# Mutations in a minibinder against a HicA family toxin

The target is a bacterial HicA family toxin from a type II toxin-antitoxin system. Its binding site consists of β-strands and an adjoining loop, which face helices 2 and 3 of an 89-residue minibinder.

Target sequence: MNPRKETIRLLEAHGFLLARHGGNHDIYFHPETRLTIPVKRHDFDEDDMRYILKEAKIDKNQMGKRKGKK

Starting binder sequence: SSRRARRLFRRLDELGRELIRLIEEMKRSPDPERVNEEIYRIQDEIDRIINELKKLLGGRGKAVIDAIEDYFVKLTSESASIFYALIQQ

A model of the two together, with the target as the first chain:
Amino acid sequence: MNPRKETIRLLEAHGFLLARHGGNHDIYFHPETRLTIPVKRHDFDEDDMRYILKEAKIDKNQMGKRKGKK
Amino acid sequence: SSRRARRLFRRLDELGRELIRLIEEMKRSPDPERVNEEIYRIQDEIDRIINELKKLLGGRGKAVIDAIEDYFVKLTSESASIFYALIQQ
């Protein structure tokens, strides 16, 4: 599994939208919580994925049930 | 550092000031989508200059360039949050 592709899939499944497609980073935005998550385009590994999912408050075991609240 | 590197750092400073100005303009604009297009053009130039500095300085400039890139990533994230809040109204 490509960790960057998996991270993006999980972000989108949890309501994040691609807000900006940049040269070095993409910015994902959640309209309800207003969280922004920068996702680098290069040198992306499993540590990056773990950090992003924690920052986005995504639990792999529960999709959509925990909305990250406000 | 070379004369070219100093010129590129000065250009980044100019672009950073312009980006901040455009973000504030977007908050009060009747057409935030148009201002956001200008913001995107500024952000693209910033990305190009950062990439040029990485090539020019290699490892010698890494700590400084990384800090600058992190700053602009955070500013870009704030800009995106503001834009989407504006168009959701």

On helix 2 of the starting binder, Tyr40, Gln43, Asp44 and Asp47 surround target Arg20, while Asn51 hydrogen-bonds to target Asn24. Helix 3 lies across target Ala19, His25, Ile27, Phe29 and Pro38. All structures and changes in binding come from computation, not experiment.

## p.Gln88Leu

This variant is predicted to bind the target more avidly than the starting design. Binder Gln88 only grazes target Pro31, whereas leucine rests against it, plausibly a better match for the nonpolar ring. The mutation is kept.

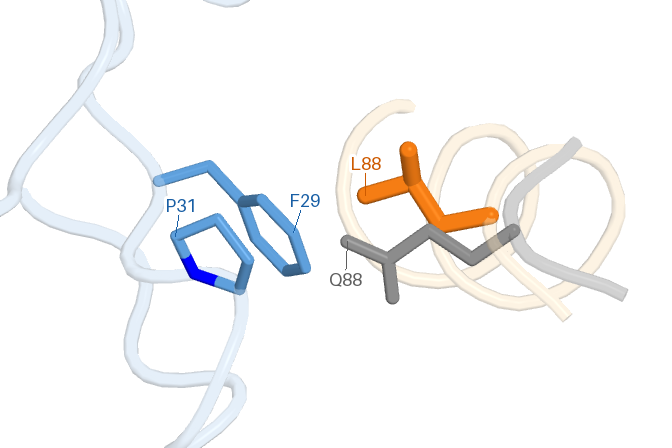
The p.Gln88Leu mutation beside target Phe29 and Pro31, with the old side chain gray, the new one orange and target residues blue. Here and below, any dashes link polar atoms that lie close in one sampled model; a bond that most other predictions lack is treated as absent in the text.

## p.Tyr40Phe + p.Ser79Gln + p.Ala80Ile

Predicted affinity goes up. Where binder Ala80 hardly reaches the strands, isoleucine meets target Ala19, Ile27, Phe29 and Thr36. Phe40 makes less contact with target Arg20 than tyrosine does, and position 79 has no stable partner. Nonpolar burial at position 80 may explain the gain, though it is not tested alone. All three mutations carry forward.

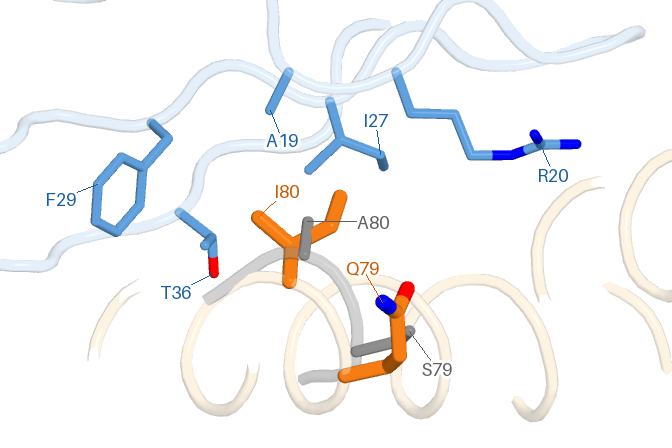
The p.Ala80Ile and p.Ser79Gln mutations with target Ala19, Arg20, Ile27, Phe29 and Thr36.

## p.Glu69Pro + p.Val73Ile + p.Tyr84Gln

All told, this variant is predicted to bind far more weakly than the best design so far, and is dropped. It cannot be placed reliably on the target. Beforehand, binder Glu69 contacts target Asn24 and His25, Val73 meets target His25 and Pro38, and Tyr84 rests on target Phe29. Proline may distort helix 3, although either other mutation could contribute.

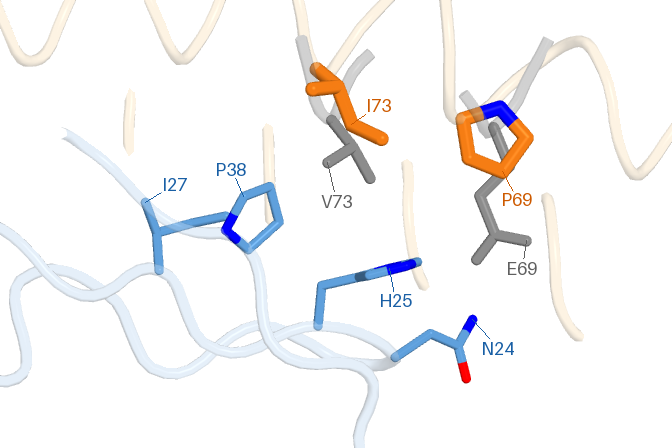
The p.Val73Ile and p.Glu69Pro mutations, overlaid on the earlier design's pose, with target Asn24, His25, Ile27 and Pro38.

## p.Phe40Trp + p.Asp47Ser + p.Ser81Lys

This variant is expected to bind far less avidly than the best design so far, and is not kept. Its binding geometry is uncertain, but serine cannot reproduce the salt bridge from binder Asp47 to target Arg20. Tryptophan also adds bulk near that arginine, and Lys81 could be repelled by target Arg34.

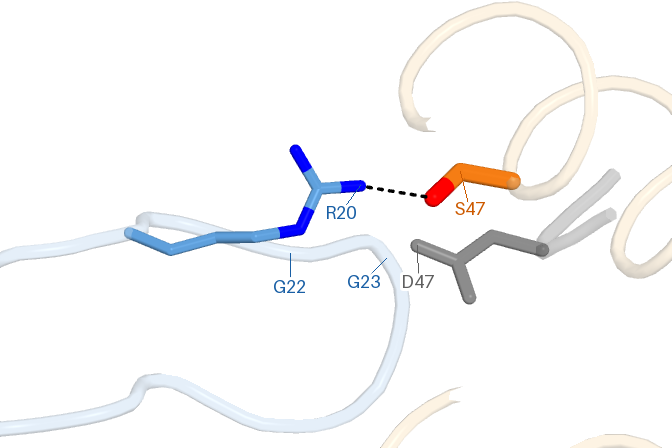
The p.Asp47Ser mutation with target Arg20, Gly22 and Gly23.

## p.Asp47His + p.Leu88Gln

Predicted affinity falls steeply, and no dependable model of the complex emerges. Histidine lacks the negative charge that binder Asp47 offers target Arg20, and may fit poorly against target Gly23. Gln88 reverses an earlier gain, so both mutations may contribute to the predicted loss. Neither is retained.

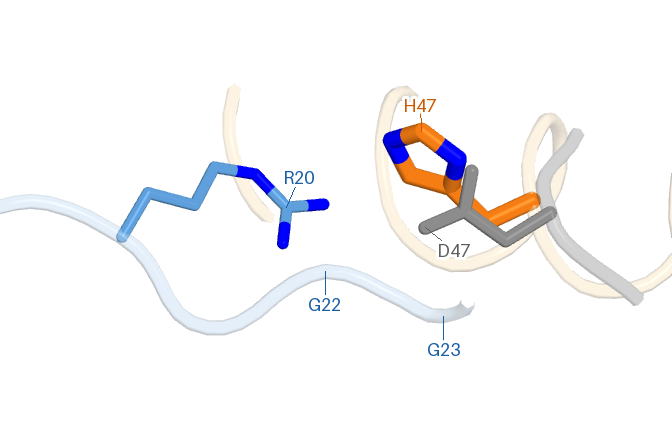
The p.Asp47His mutation with target Arg20, Gly22 and Gly23.

## p.Thr76Glu + p.Ser77Val

Overall, this variant is modelled to bind more strongly and becomes the best design so far. Both original residues make only marginal contact. Binder Glu76 forms a salt bridge with target Arg20 and a hydrogen bond to target His25, while Val77 settles against target Thr36 and Pro38. Binder Ser81 also gains a hydrogen bond to target Thr36. The benefit could be polar, nonpolar or both.

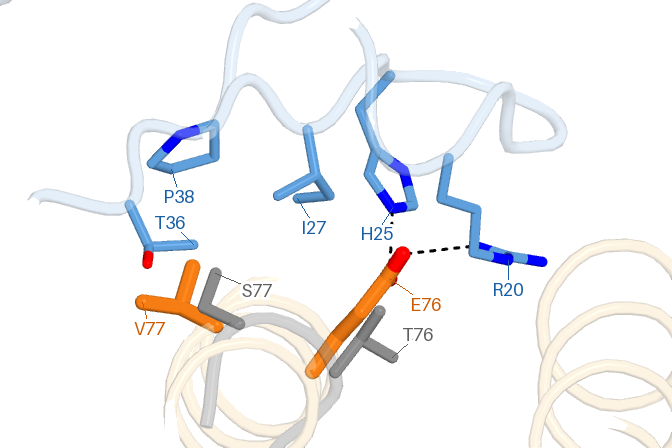
The p.Thr76Glu and p.Ser77Val mutations with target Arg20, His25, Ile27, Thr36 and Pro38.

## p.Asp47Ile + p.Glu76Asp

This variant is expected to bind much less avidly than the best design so far, and is discarded. Its placement is unresolved. Both replaced binder residues form salt bridges with target Arg20; isoleucine cannot do so, and the shorter Asp76 may not reach.

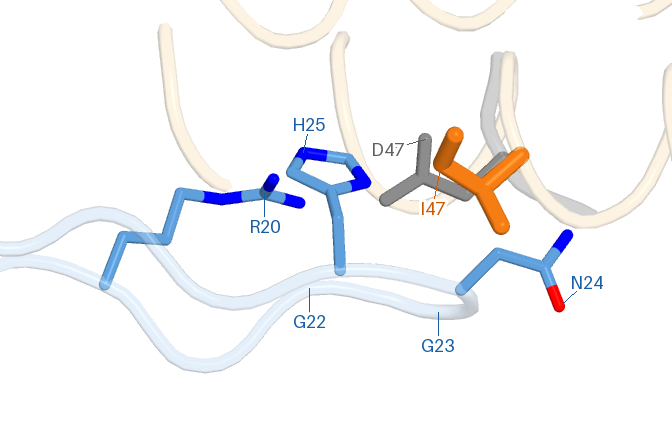
The p.Asp47Ile mutation, overlaid on the earlier design's pose, with target Arg20 and Gly22 through His25.

## p.Gln43Asn + p.Lys54Arg + p.Val77Asn

Predicted affinity drops sharply, with no trustworthy arrangement of the complex. Before mutation, binder Gln43 and Lys54 only skim target Arg20 and Asn24, respectively, while Val77 sits against target Thr36 and Pro38. A polar amide may suit that patch poorly, but its effect is not isolated. The variant is set aside.

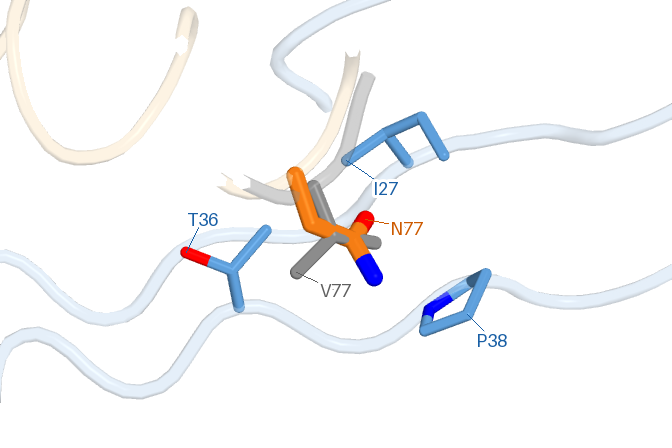
The p.Val77Asn mutation with target Ile27, Thr36 and Pro38.

## p.Glu76Ala + p.Gln79Ser + p.Ile80Val

On balance, this variant is predicted to bind more strongly, and all three mutations are kept. Binder Ala76 gives up glutamate's salt bridge and hydrogen bond and merely brushes target Ile27. Val80 preserves contact with target Ala19, Ile27 and Thr36, and position 79 remains unengaged. The contacts do not explain the gain, but they suggest that Glu76 is dispensable.

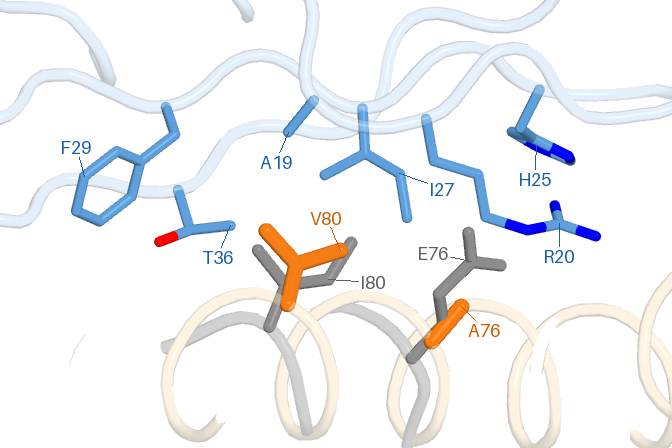
The p.Ile80Val and p.Glu76Ala mutations with target Ala19, Arg20, His25, Ile27, Phe29 and Thr36.

## p.Lys55Arg

This variant is expected to bind about as well as the best design so far. The exchange conserves charge on binder helix 2, and neither side chain makes lasting contact with the target. Lys55 stays.

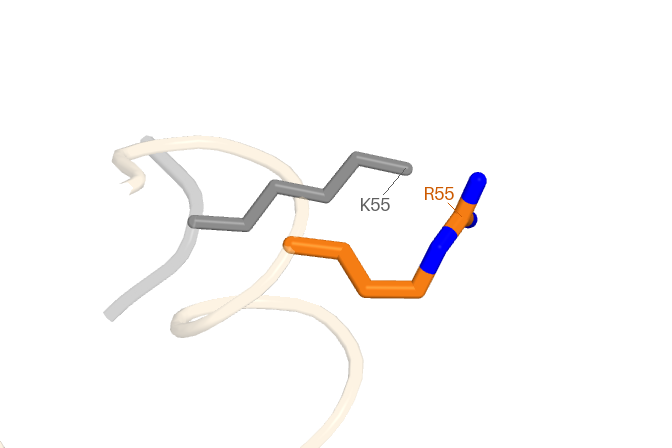
The p.Lys55Arg mutation, with no target residue near enough to draw.

## p.Phe40Asp + p.Gln43Ala + p.Val77Asn

Predicted affinity goes down markedly, and the variant is rejected. Binder Asp40 replaces aromatic packing against target Arg20 with a salt bridge, while Ala43 loses glutamine's hydrogen bond to it. Asn77 keeps valine's neighbours and adds a hydrogen bond to target Thr36. The new bonds may not repay the lost interactions and the cost of stripping water from polar groups.

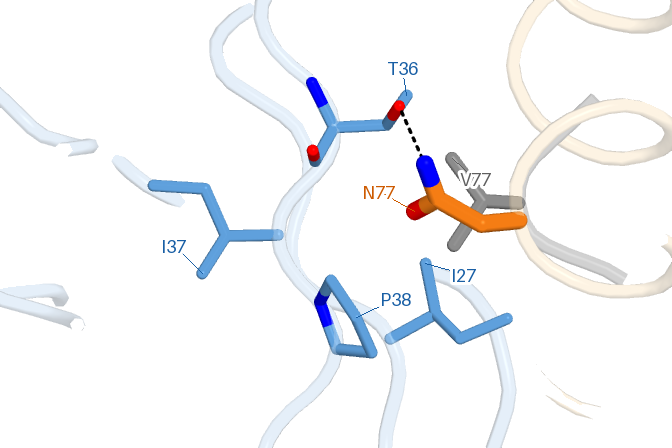
The p.Val77Asn mutation with target Ile27, Thr36, Ile37 and Pro38.

## p.Glu69Asp + p.Ala76Glu + p.Glu78Leu

All told, this variant is computed to bind more weakly and is not adopted. The shorter binder Asp69 loses most of its contact with target His25, one possible cause. Glu76 lies against target Ile27 without regaining its earlier salt bridge, and neither residue at binder position 78 engages the target consistently.

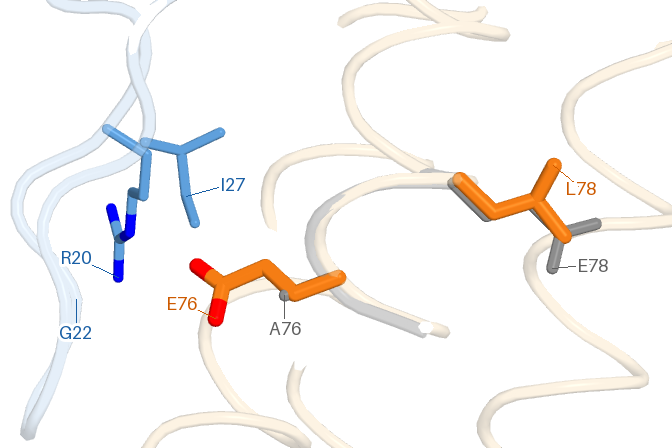
The p.Ala76Glu and p.Glu78Leu mutations with target Arg20, Gly22 and Ile27.

## p.Val73Ala + p.Ala76Glu

This variant is predicted to bind less avidly than the best design so far, which stays unchanged. Binder Ala73 still meets target His25 but loses target Pro38. Glu76 touches target Arg20 and Ile27 without a salt bridge, and binder Asn51 loses its hydrogen bond to target Asn24. Reduced packing, an unpaired charge or both may be responsible.

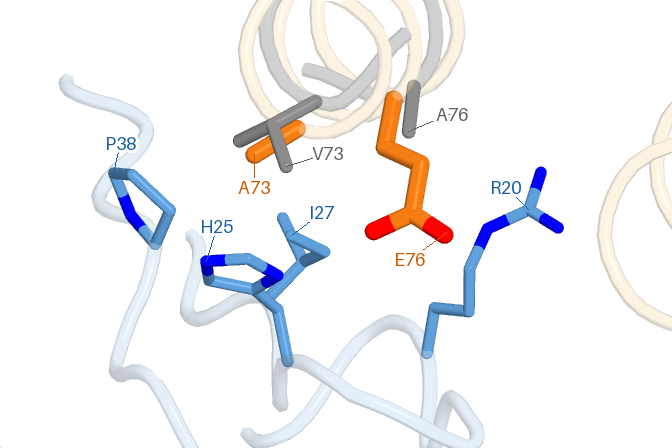
The p.Ala76Glu and p.Val73Ala mutations with target Arg20, His25, Ile27 and Pro38.

## p.Glu69Tyr + p.Tyr84Phe + p.Leu88Lys

Predicted affinity declines greatly, and none of these mutations is kept. Binder Tyr69 trades packing against target His25 for a hydrogen bond, and Phe84 retains target Phe29 while adding target Ala19. Lys88 gives up leucine's contact with Phe29 and bonds to the backbone of target Pro31, with its charge near target Arg34. Repulsion there may contribute, as may the loss of binder Asp47's salt bridge.

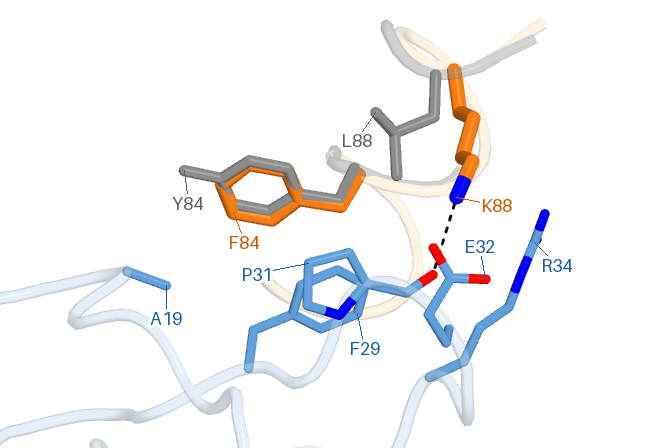
The p.Tyr84Phe and p.Leu88Lys mutations with target Ala19, Phe29, Pro31, Glu32 and Arg34.

## p.Gln43Asn + p.Asp47Glu + p.Val80Ser

Taken together, these mutations are predicted to weaken binding greatly, and are dropped. Binder Glu47 preserves the salt bridge to target Arg20, but Asn43 loses the hydrogen bond to it. Ser80 loses target Ala19 and scarcely reaches target Ile27 and Thr36. Keeping an acid at position 47 thus appears insufficient by itself.

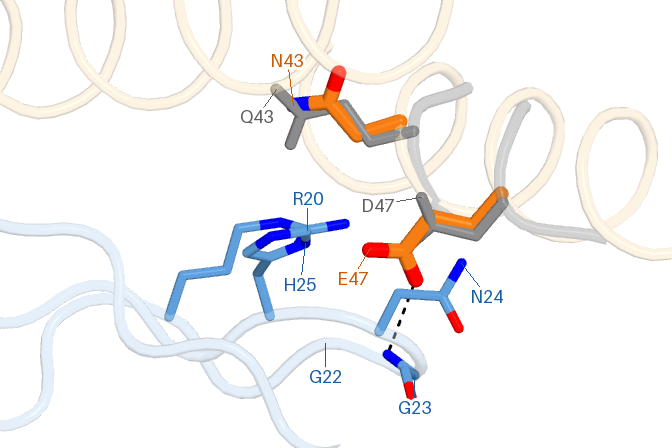
The p.Asp47Glu and p.Gln43Asn mutations with target Arg20 and Gly22 through His25.

## p.Glu69Lys

This variant is expected to bind less avidly than the best design so far, so binder Glu69 stays. Lysine loses the contact with target His25 and only grazes target Asn24. The binder's Asp47 salt bridge and Asn51 hydrogen bond also disappear, suggesting that this charge reversal shifts the wider interface.

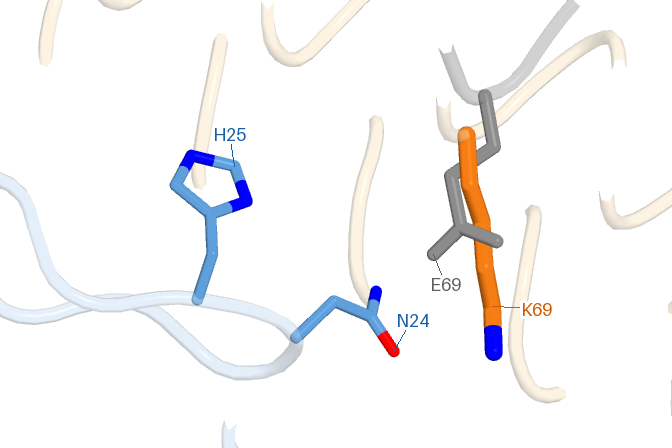
The p.Glu69Lys mutation with target Asn24 and His25.

## Final design: p.Tyr40Phe + p.Thr76Ala + p.Ser77Val + p.Ala80Val + p.Gln88Leu

The best design overall has a confidently modelled interface and is predicted to bind far more strongly than the starting design.

Final binder sequence: SSRRARRLFRRLDELGRELIRLIEEMKRSPDPERVNEEIFRIQDEIDRIINELKKLLGGRGKAVIDAIEDYFVKLAVESVSIFYALILQ

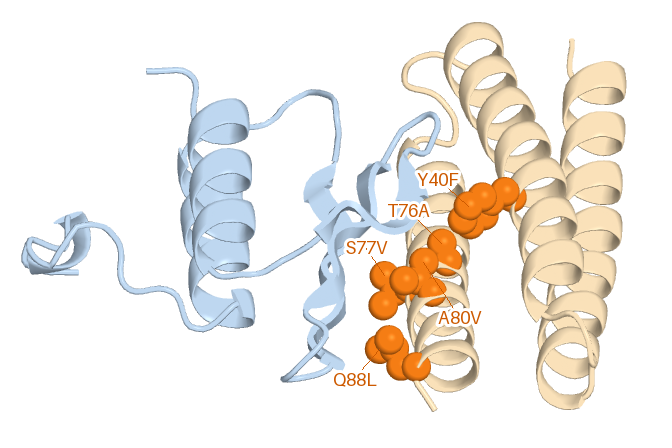
The final complex, with the target pale blue, the binder pale orange and side chains that differ from the start as orange spheres.

On binder helix 2, the predictions favor enclosing target Arg20 with acidic Asp44 and Asp47, hydrogen-bonding Gln43 and aromatic Phe40, while the amide of Asn51 bonds to target Asn24. On helix 3, they favor Glu69 against target His25, a small residue at 76, and compact nonpolar side chains at 73, 77 and 80 across the strands. Aromatic Tyr84 and aliphatic Leu88 cover target Phe29.

The predictions disfavor lysine at binder position 69. They also argue against replacing Asp47, putting proline in helix 3, making positions 77 or 80 polar, or placing positive charge near target Arg34, although these warnings rest on combined mutations. An added salt bridge or hydrogen bond does not reliably raise predicted affinity for this target.